Researcher: How does a helical minibinder grip a protein surface where exposed strands mix greasy and aromatic side chains with charged ones? Covering the nonpolar parts means displacing water without leaving buried charges unpaired. The target is a phage GP46 family protein from Pseudomonadota.

Target sequence: MPISARAENPGMDSRLDPSTGDYDRTRIADLSNAIYLRLTTPLGTYWADKTLGSKFHLLKRAKDLPRIKKLAQQYAQEALQPLIDTKRADKIDVVVEWAHDGHLRVYGQVYQYDVLLTPFSHFVKVS

Starting binder: PSPEEVLEESNELIKEVLESIKGEPIIGRVMEYLEYIQEQDLSPADKLLNKNIALLSFVKRFERKTKDPEMKEIYKKNREELEKQIKKIVRSQ

Modelled complex:
């Protein structure tokens, strides 16, 4: 079954309704791109919006492995919080796990009105 | 387990979970969302990771909303297995 034709809604304020199966692939892709940018960009370095980005770069060369995991979860939550503040989402679940070769994998789900908008995952290099 | 074995386990778990939820009113939307993930330009491992994460979200919702204690236990077991499988995929990469 195809994605809803409501993909053309300017401003990305369309609501997903899972009971009807109606959701917007363009909104999902734009949200996924926003998540990617917020997790990838070092916080404070984007000239047009100093609140865009994450503190993951502060984890480089860190030596306390359990603390790194906890900080990465906190930093991911902070990086994505503006999506909640601007009402593009209302809940974000974040999990962090060690991947092979000492990278962290930051992953989770973004919701609106108890409806999954998108999963996400992101690698964080710490060494 | 090898990364290939983990991916094979993940495929089997997805099939088992889908079979257990096939009676849900929105099963068609679940299947369409998994197909949307399959269409993305991602590695096979990342496709499976995203499918497990998405399926986990649906199962958590079913677990929370069901009034049938037997179905609630099935959804709980599905959630626990999906959580374990996601960690295995991540750790194998």
């Amino acid at each position: 079954m195809p994605i809803s034709a409501r993909a053309e809604n300017p401003g990305m304020d369309s609501r997903l309704d899972p009971s009807t199966g109606d959701y917007d692939r363009t909104r999902i892709a734009d949200l996924s791109n926003a998540i990617y940018l917020r997790l990838t960009t070092p916080l404070g370095t984007y000239w047009a919006d100093k609140t865009l980005g994450s503190k993951f770069h502060l984890l480089k060369r860190a030596k306390d492995l359990p603390r790194i995991k906890k900080l990465a979860q906190q930093y991911a939550q902070e990086a994505l919080q503006p999506l909640i503040d601007t009402k593009r989402a209302d809940k974000i679940d974040v999990v962090v796990e060690w991947a092979h070769d000492g990278h962290l994998r930051v992953y989770g789900q973004v919701y609106q009105y108890d409806v999954l908008l998108t999963p996400f995952s992101h690698f964080v290099k710490v060494s | 387990p090898s990364p290939e074995e983990v991916l094979e386990e993940s495929n089997e778990l997805i099939k088992e979970v889908l079979e257990s939820i096939k009676g849900e009113p929105i099963i068609g939307r679940v299947m369409e969302y998994l197909e949307y993930i399959q269409e993305q330009d991602l590695s096979p491992a990342d496709k499976l990771l995203n499918k497990n994460i998405a399926l986990l979200s649906f199962v958590k919702r079913f677990e929370r909303k069901t009034k049938d204690p037997e179905m609630k236990e099935i959804y709980k077991k599905n959630r626990e297995e999906l959580e374990k499988q996601i960690k295995k995929i991540v750790r194998s990469q």

Modeller: Every structure and binding verdict here is a prediction about the interface, with no experiment behind it.

Researcher: The first mutant combines R61N and K87H. Binder R61, in helix 3, grazes target P18 and D114, while K87, in helix 4, rests against target E97. Is this a worse binder than the start?

Modeller: Yes, it is predicted to bind worse. No reliable bound arrangement emerges. Shortening two positive side chains may weaken attraction to the target's acidic residues, but the mutations' effects cannot be separated.

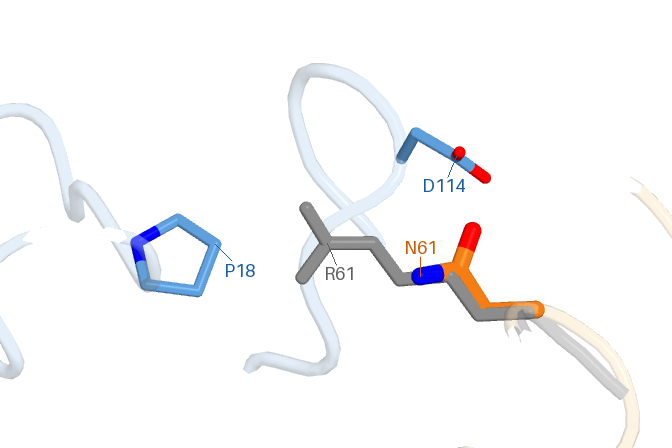
R61N overlaid on the earlier pose near target P18 and D114, with the old side chain gray, the new one orange and target residues blue. Here and below, any dashes link polar atoms that lie close in one sampled model; the text counts only contacts that most of the models share.

Researcher: Binder V90, in helix 4, sits against target E97, A99, R105 and Y107. Assess whether V90E damages binding.

Modeller: It does; predicted binding suffers badly. The mutant cannot be placed with confidence. Glutamate probably brings a charge into a partly buried spot, close to the like charge of target E97.

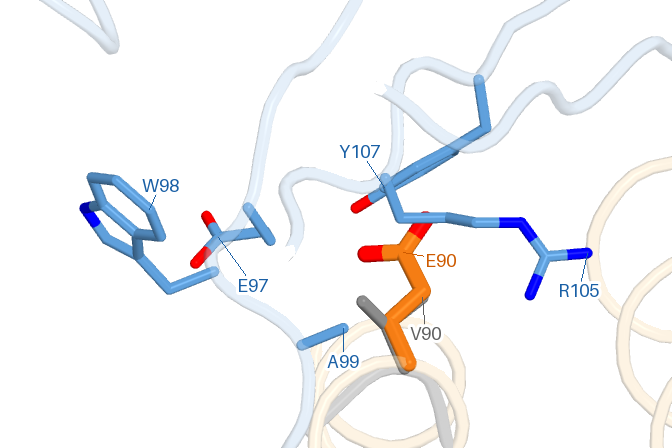
V90E overlaid on the earlier pose, with target E97, A99, R105 and Y107.

Researcher: One turn away, binder I86 also leans on target Y107. Will I86Y let the binder engage more strongly?

Modeller: No, much less strongly in the prediction, and its position becomes uncertain. Pairing aromatic rings can be favorable, but the space that accepts isoleucine may be too tight for tyrosine.

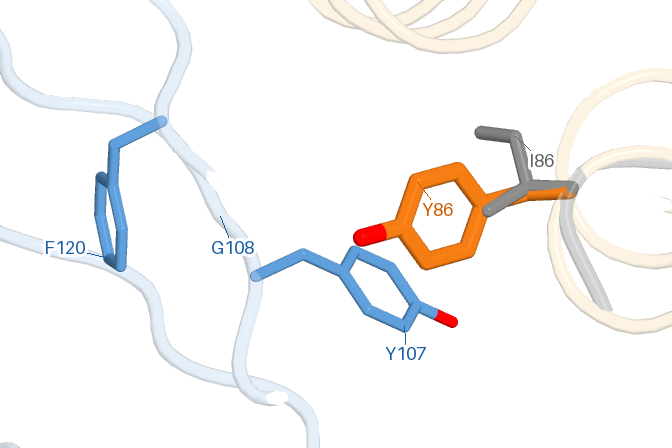
I86Y overlaid on the earlier pose, with target Y107, G108 and F120.

Researcher: Now I53V accompanies V90E. Binder I53, in helix 3, contacts target Y107, Q109 and P119, and V90 covers the patch around target R105. Is this worse than the start?

Modeller: Yes, computed binding is far worse, with no trustworthy complex. V90E alone is already very damaging, so this says little about valine at position 53.

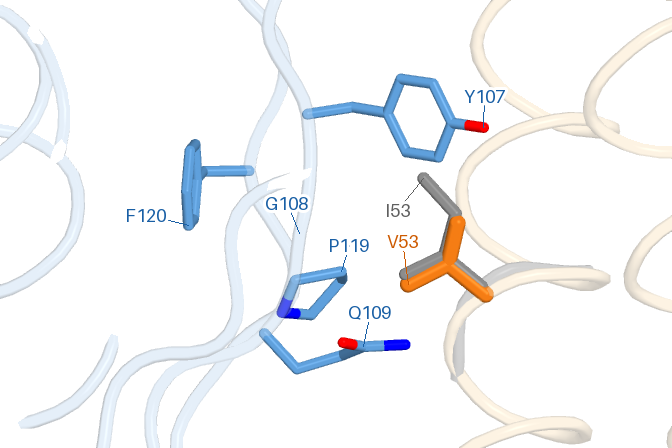
I53V overlaid on the earlier pose, with target Y107, Q109 and P119.

Researcher: Binder R64, in helix 3, forms a salt bridge with target D114. Does R64Q damage binding?

Modeller: It does; modelled binding suffers, and the new contacts are uncertain. Glutamine can hydrogen bond but has no charge, so losing the ion pair is the likely cost.

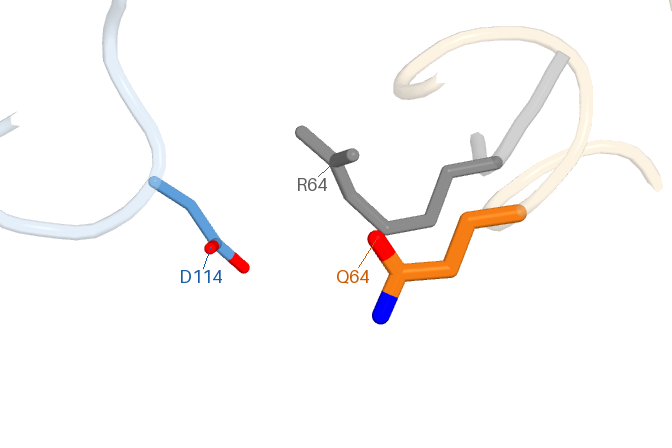
R64Q beside target D114.

Researcher: Will I53L, changing the binder residue that lies against target Y107, Q109 and P119, give stronger engagement?

Modeller: Yes, far stronger, by prediction. Leucine keeps those neighbors and adds a hydrogen bond to target Q109 involving the backbone. It matches isoleucine in size but branches farther from the main chain and favors helices more, which may let helix 3 seat better on the strands. This mutant becomes the best design so far, and I53L carries forward.

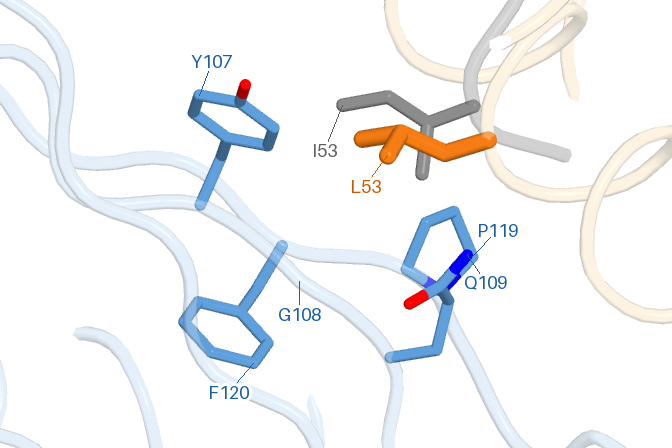
I53L among target Y107, Q109 and P119.

Researcher: On that background come R61E and I86N. Binder R61 brushes target D114 and V115, and I86 meets target Y107. Does this bind worse than the best design so far?

Modeller: Yes, it is expected to bind far worse. Binder E61 has no lasting target contact, while N86 touches and hydrogen bonds to target Y107. The binder shifts, and its Y36 leaves target R25 and I28 for L116. The new bond may be poor compensation for lost nonpolar surface, or the glutamate may repel target D114.

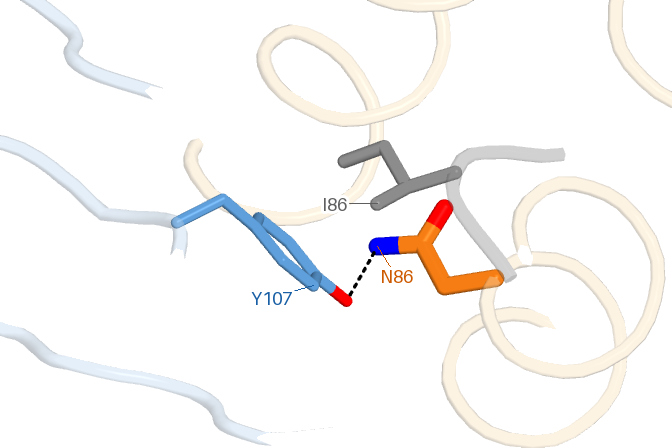
I86N beside target Y107.

Researcher: Binder R29, in helix 2, now lies against target L16, whereas F58, in helix 3, has no consistent target partner. Assess whether R29K with F58R damages binding.

Modeller: It does; predicted binding falls sharply, and no convincing placement appears. Lysine may fit less well than arginine, or a charge in place of phenylalanine may disturb the binder's own packing. Either mutation could be responsible.

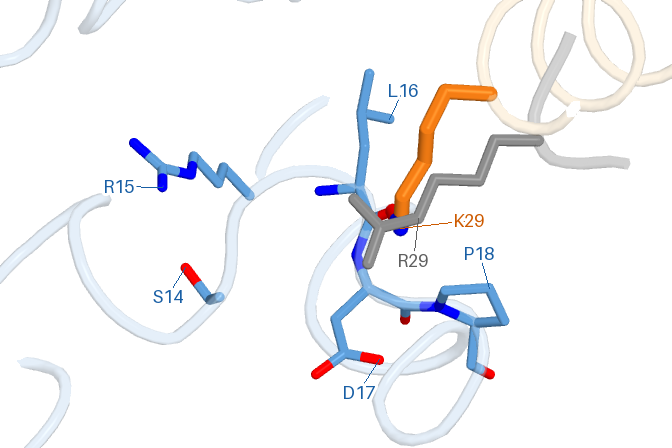
R29K near target R15, L16 and D17.

Researcher: Binder L49, in helix 3, only skims target R105 and S121. Will L49Y make it engage more strongly?

Modeller: No, far less strongly as modelled, with no dependable bound geometry. The light original contacts don't explain such a loss, though there may be no room for a rigid ring.

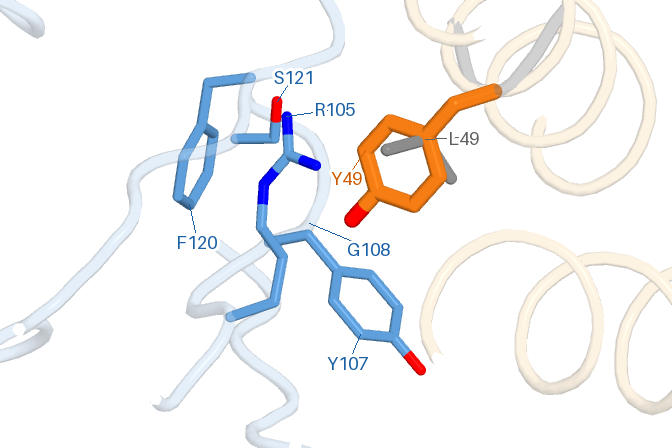
L49Y overlaid on the earlier pose, with target R105, Y107 and S121.

Researcher: Next are E39Q and F58L. Binder E39, in helix 2, pairs with target R25, and F58 lacks a steady target contact. Is this mutant a worse binder?

Modeller: Yes, far worse in the prediction, and its contacts cannot be assigned. Losing the salt bridge may matter. However, both mutants that replace binder F58 fare badly, so its ring could have a supporting role, although neither isolates it.

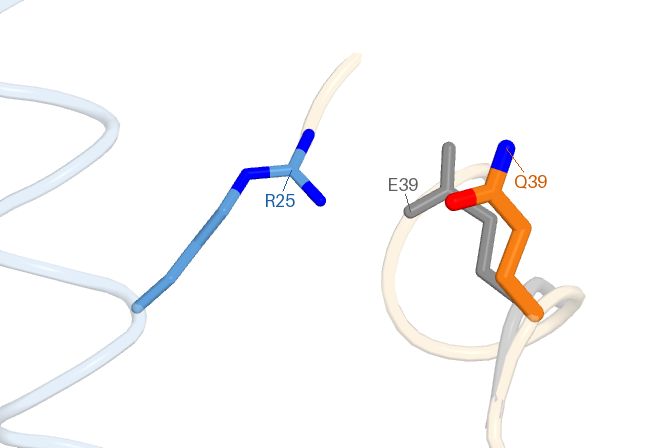
E39Q overlaid on the earlier pose beside target R25.

Researcher: Binder V90 nestles against target R105 and Y107, and the binder's terminal Q93 makes a backbone hydrogen bond with target H100. Do V90L and Q93S damage binding?

Modeller: They do; computed binding suffers greatly, leaving the pose unresolved. Together with V90E, this suggests that position 90 needs something compact as well as nonpolar, though Q93S may contribute.

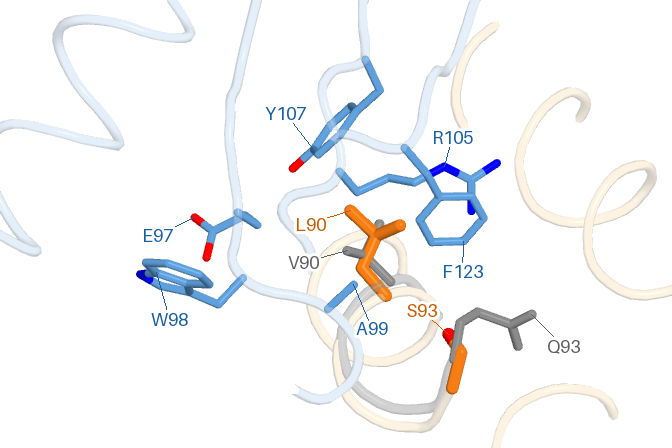
V90L and Q93S overlaid on the earlier pose, with target E97, A99, R105 and Y107.

Researcher: Binder Y33, in helix 2, touches target I28, L116 and P119 and hydrogen bonds to the backbone of target L117. Will Y33M strengthen engagement?

Modeller: Yes, it is predicted to bind more strongly. Methionine settles against target Y23 and L116. Elsewhere, binder L49 meets target R105 and binder R61 hydrogen bonds to the backbone of target D114, while binder K60 loses its salt bridge to target D93. A flexible nonpolar chain may fit this patch well enough to outweigh the hydroxyl's lost bond. Y33M joins I53L in the best design so far.

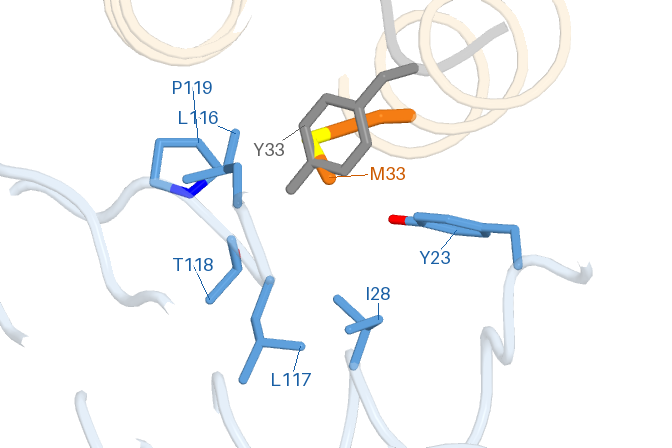
Y33M among target Y23, I28, L116 and P119.

Researcher: Binder E35, also in helix 2, just reaches target R25. Is the binder worse after E35K?

Modeller: No, predicted binding is about the same. Lysine likewise only grazes target R25, probably leaving water to screen the reversed charge. Binder K65 gains a salt bridge to target D114, and binder L49 loses its packing against target R105. The mutation is not kept.

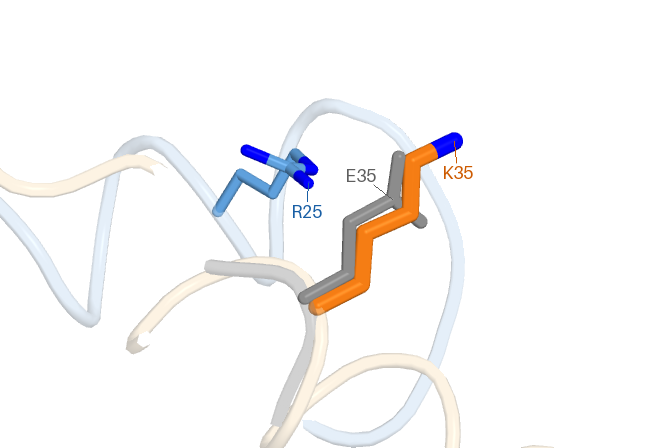
E35K beside target R25.

Researcher: In the same helix, binder E32 touches target Y23, and M33 touches target Y23 and L116. Assess whether E32Y with M33I damages binding.

Modeller: It does; modelled binding declines. Yet binder Y32 reaches target Y23, R25 and I28, and I33 retains methionine's partners, although binder L49 slips off target R105. These contacts don't readily explain the decline. Isoleucine's stiffer, branched shape might suit the helix less well, but the tyrosine could equally be responsible.

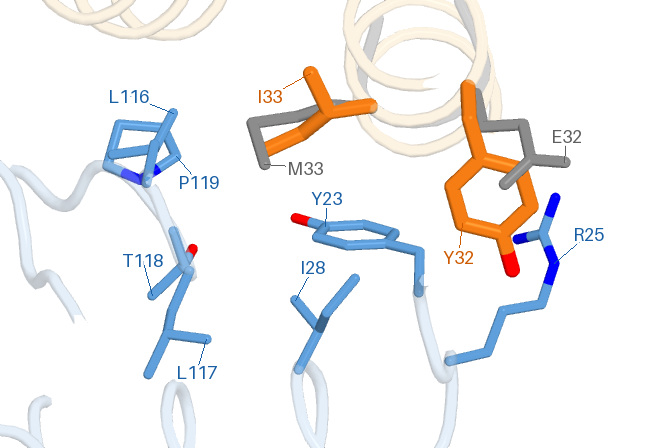
E32Y and M33I with target Y23, R25, I28 and L116.

Researcher: In helix 3, binder S57 hydrogen bonds to target Y111 and rests against it and L116. Binder R61 bonds to the backbone of target D114. Will S57G with R61Y let the binder engage more strongly?

Modeller: Yes, more strongly, as computed. The tyrosine lies against target D114 and V115, while glycine only brushes target Q109, Y111 and L116. Helix 2 gains contacts too: binder R29 bonds to the backbone of target L116, E32 pairs with target R25, and M33 reaches target T118. Binder N50 loses touch with target P119. The ring may add useful surface while glycine allows closer seating, but neither earns the credit alone. Both carry forward.

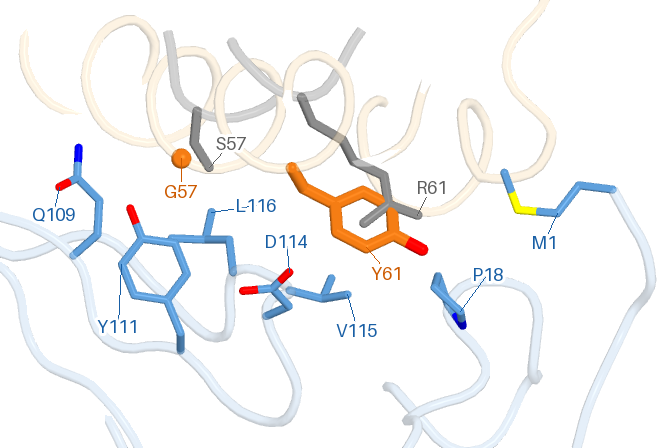
S57G and R61Y with target Q109, Y111, D114, V115 and L116.

Researcher: Binder R91, in helix 4, has a salt bridge to target E97 and a backbone hydrogen bond with target H100. Is R91L worse than the best design so far?

Modeller: No, it is expected to bind about the same. Leucine makes only glancing contact with target W98, but binder K87 takes up a salt bridge to target E97, which may compensate. R91 stays.

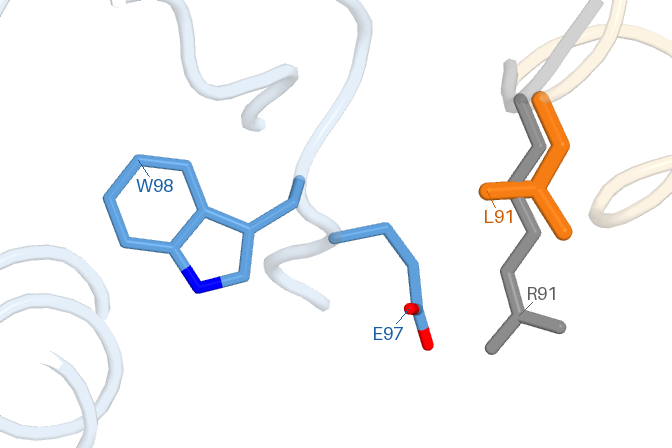
R91L near target E97 and W98.

Researcher: Which design comes out best overall?

Modeller: The one carrying I53L, Y33M, S57G and R61Y. Its interface is modelled with confidence, and its predicted binding is far better than the start's.

Final binder: PSPEEVLEESNELIKEVLESIKGEPIIGRVMEMLEYIQEQDLSPADKLLNKNLALLGFVKYFERKTKDPEMKEIYKKNREELEKQIKKIVRSQ

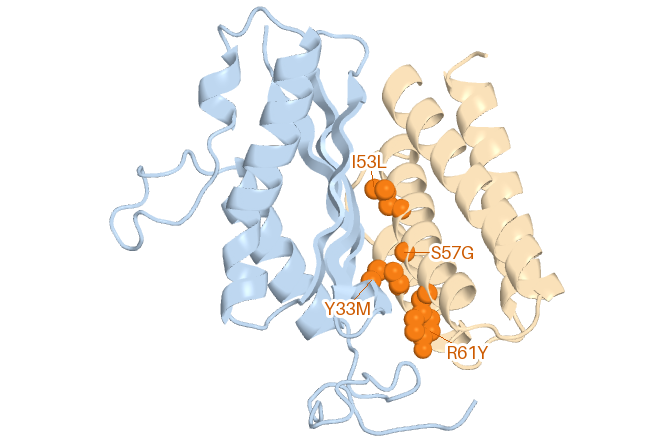
The final complex, with the target pale blue, the binder pale orange and side chains that differ from the start as orange spheres.

Researcher: What does this target want from a binder?

Modeller: The predictions favor closely fitted nonpolar side chains across the strands. On the binder, that means leucine at 53 against target Y107 and P119, with I86 and compact V90 also around target Y107. They favor flexible methionine at 33 near target Y23, I28 and P119, and glycine at 57 together with tyrosine at 61 beside target D114 and V115. Binder F58 looks worth retaining, and in the final complex it contacts target V115 and L116.

Around that center, they favor complementary charges, most clearly binder R64 opposite target D114. The final model also pairs binder E32, E35 and E39 with target R25, binder D46 with target R105, and binder K60 with target D93. Binder positions 35 and 91 tolerate the mutations tried. The predictions argue against tyrosine at 49 or 86, glutamate at 90 and neutralizing 64 with glutamine, and, less certainly, against asparagine at 86 or leucine at 90.